Side-chain replacements in a minibinder against Burkholderia FlhC

The site on FlhC, a flagellar transcriptional regulator from Burkholderia, poses a problem of mixed chemistry. Its helices present hydrophobic side chains among asparagines, lysine and arginines, and the adjoining strands add charges of both signs. A binder has to cover the nonpolar surface while accommodating these polar neighbours. No binding measurements enter this account, and every structure and effect is a prediction.

Target sequence: MSDGPHGASVADDAQHILDAATLIRLGARPQMLEIELALPHERLVRLYREVRGVPPPKGLLPFSSDWYMTWAANVHASLFHNIYRFLRSNAGCSRLDALVKAYALYATRCDAACRAPLLDLTRAWMLIRFFDGGVLATARCVRCDAAFVIHRHDTRPNRVCVVCRPPARAGKGACRAKPASDAGGVSTPDPPEPGAVSGSTRCR

Starting binder, a helical protein of 74 residues: SDEEILKMADKIIEKAQKVPDSDFAENVIEKIMMLQIPGQGEEFWKKMLERMIEAIPDNPELKEFLEDLLKAVE

A model of the two together, with the target as the first chain:
Amino acid sequence: MSDGPHGASVADDAQHILDAATLIRLGARPQMLEIELALPHERLVRLYREVRGVPPPKGLLPFSSDWYMTWAANVHASLFHNIYRFLRSNAGCSRLDALVKAYALYATRCDAACRAPLLDLTRAWMLIRFFDGGVLATARCVRCDAAFVIHRHDTRPNRVCVVCRPPARAGKGACRAKPASDAGGVSTPDPPEPGAVSGSTRCR
Amino acid sequence: SDEEILKMADKIIEKAQKVPDSDFAENVIEKIMMLQIPGQGEEFWKKMLERMIEAIPDNPELKEFLEDLLKAVE
């Protein structure tokens, strides 16, 4: 009895299924699972039903890298990606392990700030793919030295992040930082606090 | 060395306090995320993060994040 063609590992297959179940609980789309885990679509649909009790969501993946340039999305994307990069670089986490851990840490910070996570898992994953594809990069803010997300083709010097230089409409319209998955990168960020995202006291 | 790790943790906290008109917890997190110290093992990061959890002022949300980050690097 063989282990399958060319040394395929039963343990690796089992790990991929466990990874898929974890990602499904976090809201992963089937397209993500097919790409990252190379599992057949039929298996993913079945697993999705077993784990969540509903069929997988339908619809296109978000394609626009411009979405991450809007104020609130840039803050959230930069935080998530900074955690992801930290885990990849300093903790030796694999790509998927870093994604899952970074997303959980990002979501914890959103809870501490009394804000819904503007990035869902799909947008966090697409962010990583935009970095891998050379579409997005990080720049360092000249005021606070934080890394934040930019388009890679943006070569302007002396950049200031959206936290240190909020949009001119800061203070107008709002504390409703709603996730706008259909915003296509044109929505302006709402949170008005220059330098403070109100993570400190809104949940008092 | 352990002394260098503790010094680095304290310096991050000091730098985070110097950022004007800003959230201390967000500054600490940003400073940690910017560290690029390749080749360090889990023990280095454990000591660094444990010192920071010990040394930050009374900030339960930041301590929770650091504790979760410590679990993530272990």
């Amino acid at each position: 009895m063989s282990d399958g063609p060319h040394g395929a590992s039963v343990a690796d297959d089992a790990q991929h299924i466990l990874d898929a179940a974890t990602l499904i609980r976090l809201g992963a789309r089937p397209q993500m699972l097919e790409i990252e885990l190379a599992l057949p679509h039929e298996r993913l649909v079945r697993l999705y039903r077993e784990v969540r009790g509903v069929p997988p969501p339908k619809g296109l993946l978000p394609f626009s890298s411009d979405w991450y340039m809007t104020w609130a999305a840039n803050v959230h994307a930069s935080l998530f990606h900074n955690i992801y990069r930290f885990l990849r670089s300093n903790a030796g986490c694999s790509r998927l392990d870093a994604l899952v851990k970074a997303y959980a840490l990002y979501a914890t910070r959103c809870d501490a700030a009394c804000r819904a996570p503007l990035l869902d898992l799909t947008r966090a994953w697409m962010l990583i793919r935009f970095f891998d594809g050379g579409v997005l990069a990080t720049a360092r803010c000249v005021r606070c030295d934080a890394a934040f997300v930019i388009h890679r083709h943006d070569t302007r010097p002396n950049r200031v992040c959206v936290v240190c230089r909020p949009p001119a409409r800061a203070g107008k319209g709002a504390c409703r930082a709603k996730p706008a998955s259909d915003a296509g990168g044109v929505s302006t960020p709402d949170p008005p606090e220059p330098g403070a995202v109100s993570g400190s006291t809104r949940c008092r | 060395s352990d002394e260098e790790i503790l010094k680095m943790a304290d310096k991050i906290i000091e730098k985070a306090q110097k950022v004007p008109d800003s959230d201390f917890a967000e500054n600490v997190i940003e400073k940690i995320m910017m560290l690029q110290i390749p080749g360090q093992g889990e023990e280095f990061w454990k000591k660094m993060l444990e010192r920071m959890i010990e040394a930050i002022p009374d900030n339960p949300e930041l301590k929770e994040f650091l504790e979760d980050l410590l679990k993530a690097v272990e």

Every replacement is in the binder. Each variant is built on, and compared with, the template, meaning the best design so far.

Variant 1. The combination p.Ile29Phe/p.Lys31Arg/p.Glu64Pro is predicted to diminish binding sharply. In the template, Ile29 on helix 2 rests against target Arg109, while Lys31 on the same helix and Glu64 on helix 4 only graze target Cys144 and Thr108, respectively. The variant cannot be placed reliably, so its contacts are unknown. Proline may disrupt helix 4 and phenylalanine may crowd the interface, but the effects cannot be separated. The starting design remains the template.

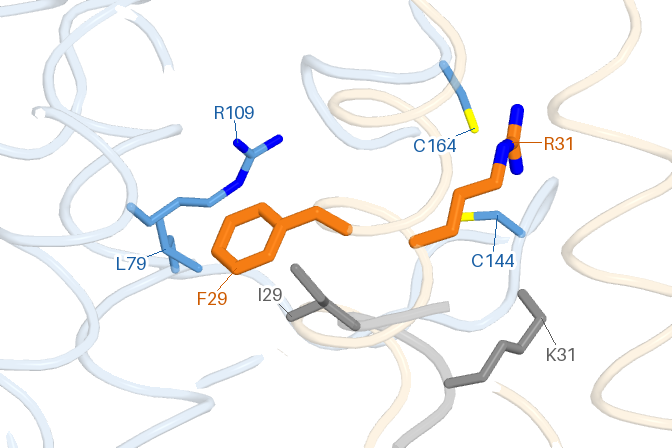
Binder p.Ile29Phe/p.Lys31Arg near target Leu79, Arg109, Cys144 and Cys164, with old side chains gray, new ones orange and target residues blue. Only one of the repeated predictions is pictured each time, with dashes for its possible hydrogen bonds; the discussion ignores those that don't recur across predictions.

Variant 2. With p.Val73Phe, near the end of helix 4, the model predicts a large boost in binding. Valine reaches only target Ala91, whereas phenylalanine also lies against target Phe86 and Asn90. The ring probably covers surface that valine leaves open. Nearby, binder Trp45 exchanges its hydrogen bond to the backbone of target Asn90 for one to the side chain, and the binder backbone at Leu35 and Ile37 loses its bonds to that asparagine. The added packing appears to outweigh these losses, and this variant becomes the template.

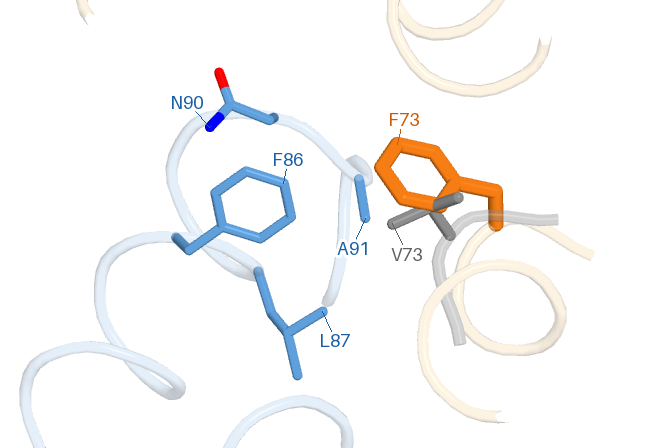
Binder p.Val73Phe beside target Phe86, Leu87, Asn90 and Ala91.

Variant 3. On helix 2, p.Glu30Ile is predicted to diminish binding. Glutamate lies against target Ala146 and accepts a hydrogen bond from its backbone. Isoleucine cannot form that bond and only brushes target Cys144 and Ala146. The binder shifts, gaining a salt bridge from Glu61 to target Arg109 and a contact from Ala72 to target Leu87, but Leu69 parts from target Leu105. This strand backbone seems to suit a polar partner, so Glu30 stays.

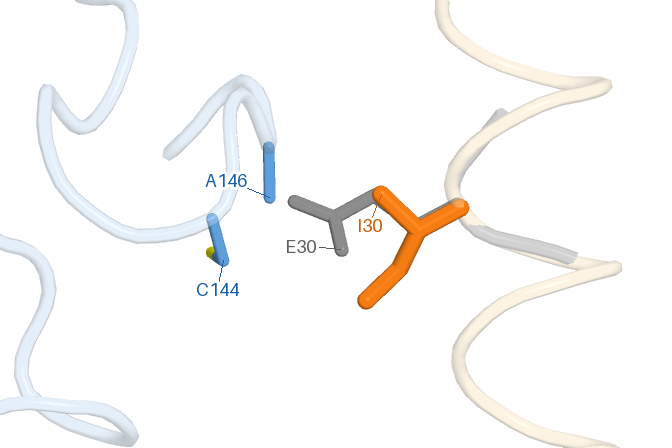
Binder p.Glu30Ile near target Cys144 and Ala146, with the old binder superimposed on the new pose.

Variant 4. Predicted binding is essentially unchanged by p.Glu26Asp, also on helix 2. In the present template the glutamate has only marginal contact with target Arg109, and the shorter aspartate forms a salt bridge with it. An exposed ion pair may gain little over the same charges in water. The replacement is not adopted here.

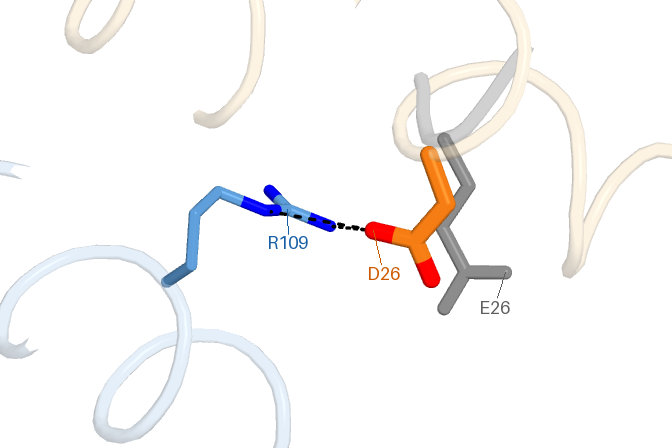
Binder p.Glu26Asp beside target Arg109.

Variant 5. The replacement p.Phe73Gln is predicted to diminish binding greatly. It removes the ring that covers target Phe86, Asn90 and Ala91, and no dependable arrangement of the complex emerges. Glutamine is long enough to reach across a gap, but its flexible, polar side chain is presumably a poor substitute for a broad nonpolar face. The template keeps Phe73.

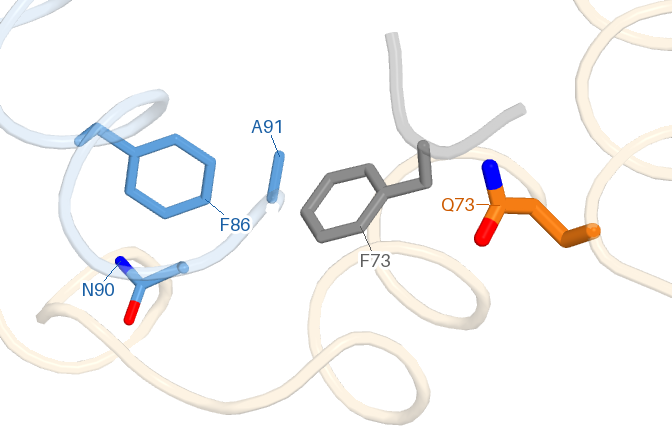
Binder p.Phe73Gln near target Phe86, Asn90 and Ala91, with the variant superimposed on the template's pose.

Variant 6. Together, p.Asp68Glu/p.Ala72Gly/p.Phe73Gly are predicted to diminish binding severely. All lie on helix 4, where template Asp68 skims target Leu105 and Thr108, and the backbone of Ala72 hydrogen-bonds to target Lys101. The variant's position on FlhC is uncertain. Adjacent glycines could loosen the helix end as well as deleting the Phe73 ring, although no single replacement can be blamed. None is retained.

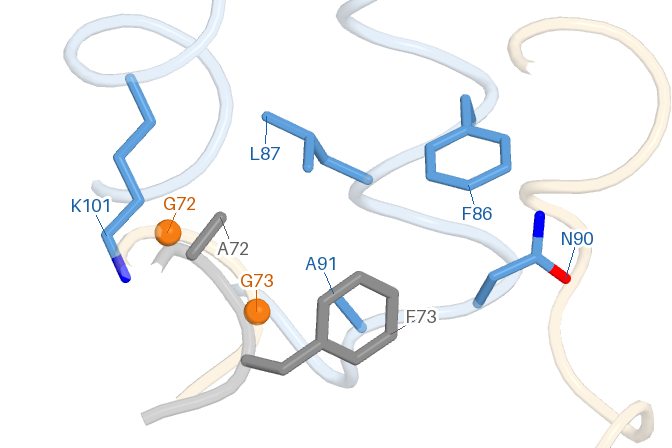
Binder p.Ala72Gly/p.Phe73Gly near target Phe86, Leu87, Asn90, Ala91 and Lys101, overlaid on the template's pose.

Variant 7. For p.Glu26Phe/p.Ala72Tyr/p.Phe73Pro, the prediction is greatly diminished binding. Again the model settles on no trustworthy complex. Phe26 removes an acid near target Arg109, Tyr72 brings bulk beside target Lys101, and Pro73 replaces the ring on target Phe86 with a residue that fits poorly in helices. Any of these could contribute, and the template stands.

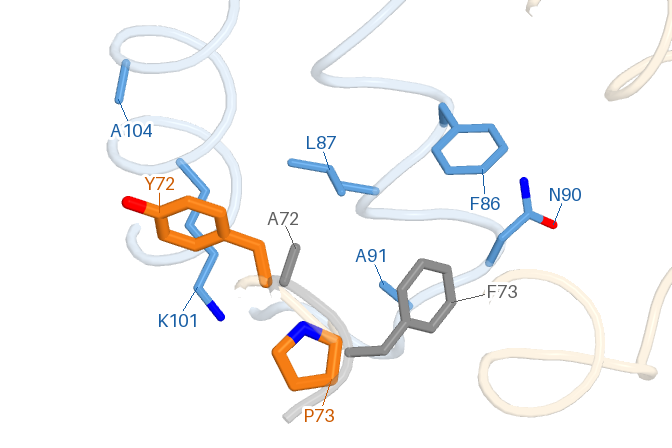
Binder p.Ala72Tyr/p.Phe73Pro near target Phe86, Asn90, Ala91 and Lys101, overlaid on the template's pose.

Variant 8. The set p.Glu30Val/p.Met34Asp/p.Trp45His is predicted to diminish binding steeply, and the pose shifts. Val30 still touches target Ala146 but cannot hydrogen-bond to it. Met34, on helix 2, lies against target Ala146 and Ala147; aspartate instead pairs with target Arg140 while approaching the like charge of target Asp145. On helix 3, His45 preserves tryptophan's contacts with target Phe86 and Asn90. Repulsion and reduced nonpolar coverage may together outweigh the new salt bridge. The set is discarded.

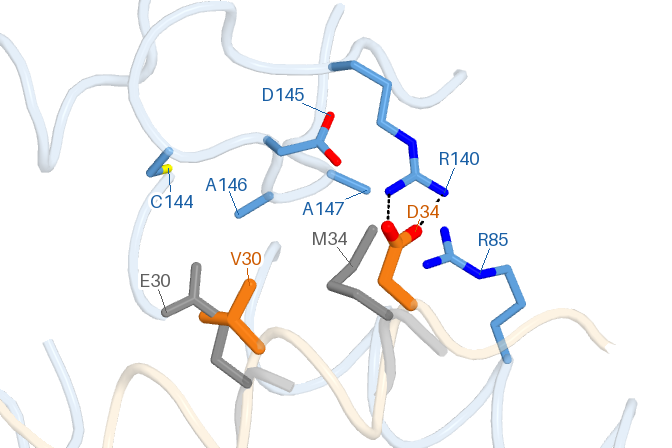
Binder p.Glu30Val/p.Met34Asp near target Arg140, Asp145, Ala146 and Ala147.

Variant 9. On its own, p.Phe65Val is predicted to diminish binding drastically. From helix 4, the phenylalanine spans target Ile83, Leu105 and Arg109, and with valine there the binding geometry is unresolved. Both residues are hydrophobic, so the likely problem is size and shape: a short, branched side chain cannot cover the same patch. Phe65 is kept.

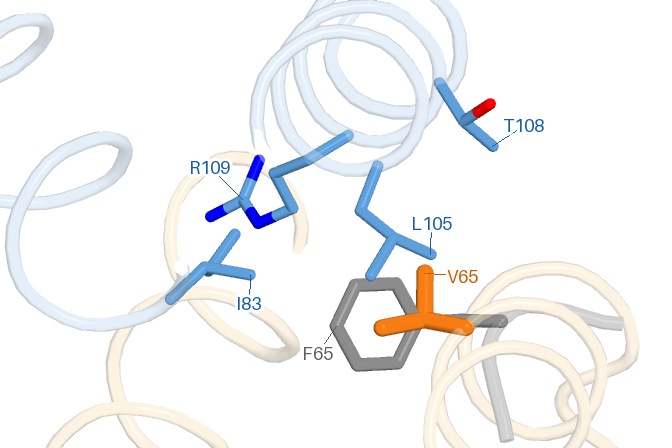
Binder p.Phe65Val near target Ile83, Leu105, Thr108 and Arg109.

Variant 10. Combining p.Glu30Val/p.Glu42Phe/p.Ala72Glu is predicted to diminish binding greatly. Glu72 forms a salt bridge with target Lys101 and touches target Leu87, and Phe42 on helix 3 meets target Ala91 as glutamate does. However, Val30 leaves target Ala146 for Leu79 as the binder moves. Binder Phe24 finds new partners, while Ile32, Met33 and Met34 lose target Phe86, Asn82 and Ala147, respectively. The displacement of helix 2 probably costs more than the new contacts supply, and the template is unchanged.

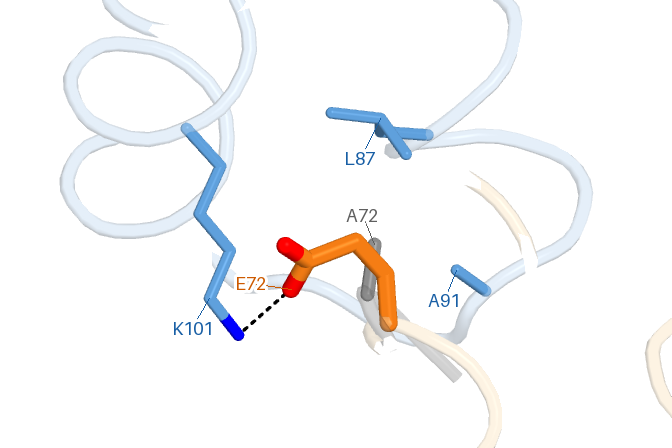
Binder p.Ala72Glu near target Leu87, Ala91 and Lys101.

Variant 11. The model predicts sharply diminished binding for p.Ile29Phe/p.Phe65Ser/p.Glu74Gln. Phe29 maintains contact with target Arg109, but Ser65 loses target Ile83 and scarcely reaches Leu105 and Arg109. At the binder's terminus, Gln74 gives up a faint contact with target Lys101. The pose shifts, bringing binder Lys15, Pro20 and Asp23 onto the target and breaking the same helix 2 contacts as in variant 10. Shrinking position 65 is a plausible cause, given variant 9, though it is not isolated here. Nothing is carried forward.

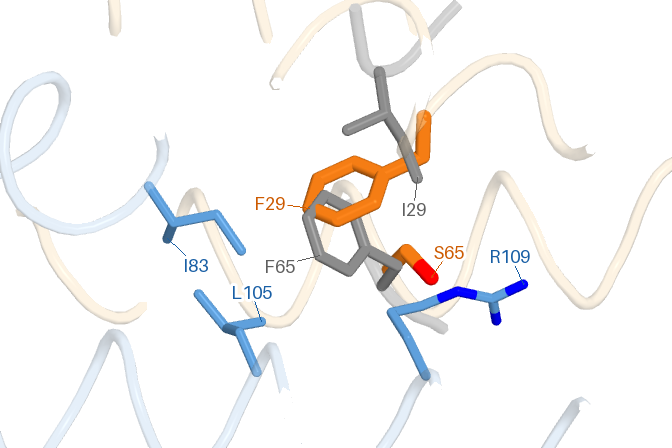
Binder p.Ile29Phe/p.Phe65Ser near target Ile83, Leu105 and Arg109.

Variant 12. Taken alone, p.Trp45His is predicted to diminish binding. Both rings lie against target Phe86 and Asn90 and hydrogen-bond to the asparagine, so the contacts do not explain the difference. The smaller, more polar histidine may bury less surface or support the binder's fold less well. Trp45 stays in the template.

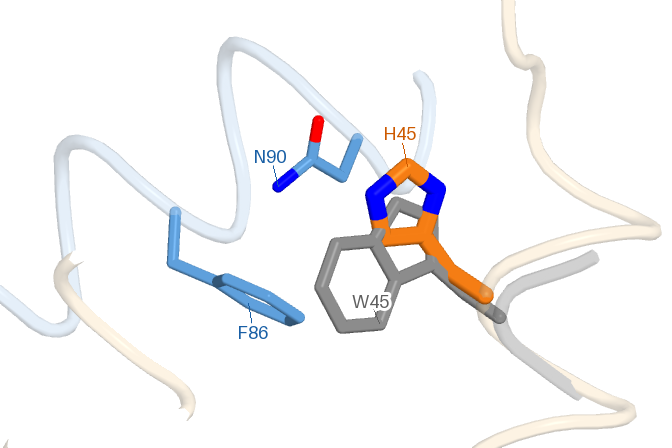
Binder p.Trp45His beside target Phe86 and Asn90.

Variant 13. The single replacement p.Ala72Lys is predicted to diminish binding strongly. Alanine hydrogen-bonds to target Lys101 through its backbone, which lysine could in principle do too, yet the variant has no well-defined placement. A long, positive side chain beside that target lysine may cause repulsion, crowding or both. Ala72 is retained.

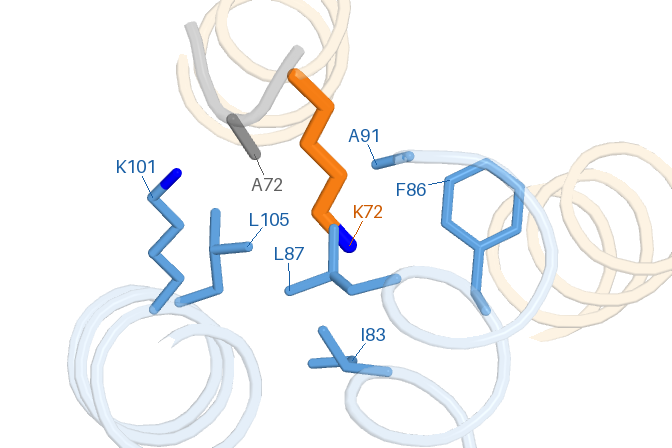
Binder p.Ala72Lys near target Leu87, Lys101 and Leu105, superimposed on the template's pose.

Variant 14. With p.Glu30Asp/p.Glu42Pro/p.Phe73Val, binding is predicted to diminish. In a shifted pose, Asp30 leaves target Ala146 for a salt bridge with target Arg109, and Pro42 touches target Asn90 as well as Ala91. Val73 reaches target Phe86 and Ala91 but not Asn90. The result agrees with variant 2 in favoring the ring, although the other replacements may contribute in either direction. The template is kept.

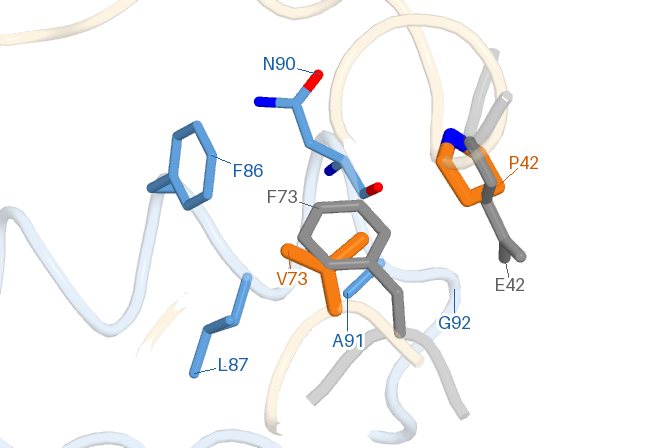
Binder p.Glu42Pro/p.Phe73Val near target Phe86, Asn90, Ala91 and Gly92.

Variant 15. The set p.Glu26Asp/p.Trp45Tyr/p.Phe65Trp is predicted to boost binding. Asp26 pairs with target Arg109, and Tyr45 preserves the packing on target Phe86 and Asn90 and the hydrogen bond to the latter. Trp65 covers target Ile83, Leu105 and Arg109, extends to Thr108, and donates a hydrogen bond to the Leu105 backbone. Binder Ala72 also settles against target Leu87 and Lys101, while Glu61 leaves target Ala112. The larger ring and its indole NH offer an attractive explanation, since Asp26 alone makes little predicted difference, but Trp65 and Tyr45 are not tested separately. All three enter the new template.

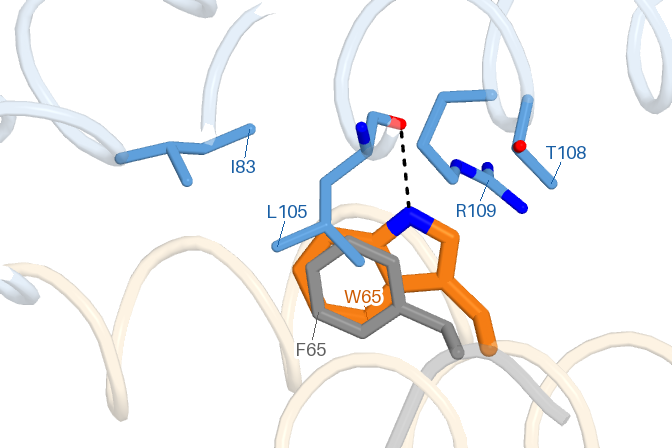
Binder p.Phe65Trp beside target Ile83, Leu105, Thr108 and Arg109.

Variant 16. The replacement p.Met34Asn leaves predicted binding about level. In the new template, methionine lies against target Arg140 and Ala147. Asparagine keeps the arginine contact and trades the alanine for a hydrogen bond to the backbone of target Asp145. The exchange appears even, suggesting that this position tolerates a neutral polar group. Met34 remains.

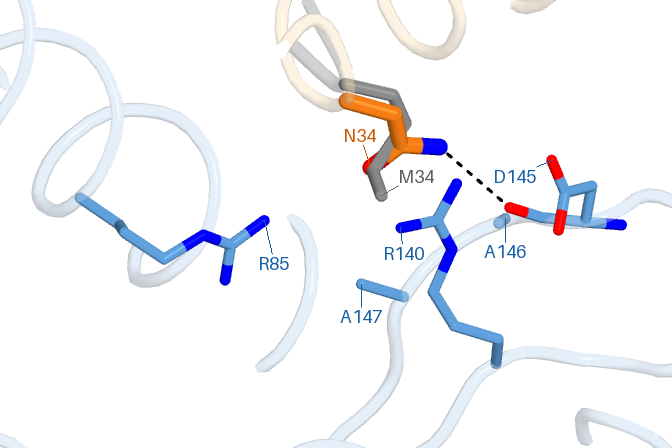
Binder p.Met34Asn near target Arg140, Asp145, Ala146 and Ala147.

Variant 17. No appreciable change in binding is predicted for p.Asp23Thr/p.Glu30Gln/p.Met33Leu, all on helix 2. Neither residue at position 23 contacts the target consistently. Gln30 stays against target Ala146 but moves its hydrogen bond to the backbone of target Cys144. Leu33 matches methionine's packing on target Asn82, Ile83 and Phe86, and its backbone bonds to target Arg85. Binder Met34 gains contact with target Asn82, while Tyr45 loses its hydrogen bond to target Asn90. These conservative changes seem to balance, and none is adopted.

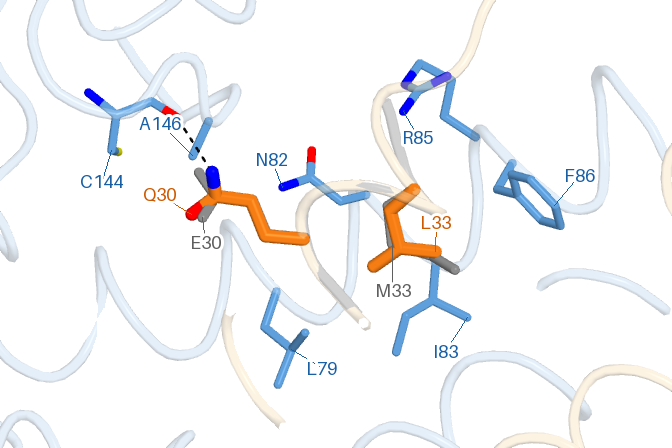
Binder p.Glu30Gln/p.Met33Leu near target Asn82, Ile83, Arg85, Phe86, Cys144 and Ala146.

Variant 18. The combination p.Tyr45Leu/p.Ala72Met/p.Glu74Ala is predicted to diminish binding. Leu45 still meets target Phe86 and Asn90 but has no side-chain group for hydrogen bonding. Met72 keeps alanine's contacts and adds target Leu105, while Ala74 loses a slight contact with target Lys101. Binder Glu30 also loses its bond to target Ala146, and Glu42 separates from target Ala91. The extra packing by methionine apparently fails to offset these losses, whose individual weights are unknown. The template stands.

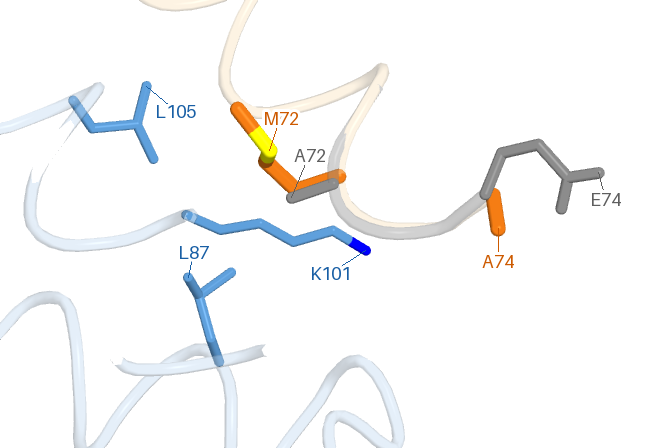
Binder p.Ala72Met/p.Glu74Ala near target Leu87, Lys101 and Leu105.

The best design overall is variant 15, which carries p.Glu26Asp/p.Trp45Tyr/p.Phe65Trp/p.Val73Phe relative to the start. Its interface is modelled with confidence, and its predicted binding is far stronger than that of the starting design.

Its sequence: SDEEILKMADKIIEKAQKVPDSDFADNVIEKIMMLQIPGQGEEFYKKMLERMIEAIPDNPELKEWLEDLLKAFE

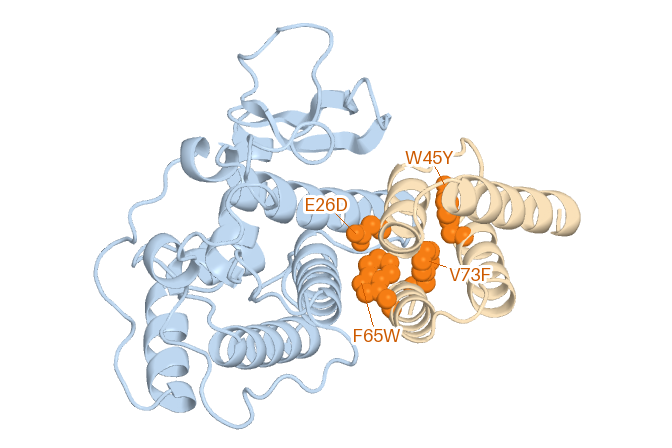
The whole final complex, with the target pale blue, the binder pale orange and side chains that differ from the start as orange spheres.

Against this FlhC site, the predictions most clearly favor large aromatic side chains at two positions on binder helix 4. Position 73 suits phenylalanine, spanning target Phe86, Asn90 and Ala91. Position 65 suits phenylalanine or tryptophan over target Ile83, Leu105 and Arg109. On helix 3, position 45 favors tryptophan or, in the combination tested, tyrosine against target Phe86 and Asn90. Binder Ile29, Ile32, Met33 and Leu69 complete the nonpolar surface in the best model.

Around that surface, the predictions favor glutamate at binder position 30, or possibly glutamine, to hydrogen-bond with the target backbone at Cys144 to Ala146. They accept either acid at position 26, accept methionine or asparagine at 34, and support keeping alanine at 72. They argue against small or polar residues at 65 and 73, isoleucine at 30, histidine at 45 and lysine at 72, and more tentatively against an acid at 34 or proline and glycine in helix 4. A new salt bridge gives no predicted benefit here by itself, so the models favor preserving aromatic coverage and the seating of helix 2 over adding charge pairs.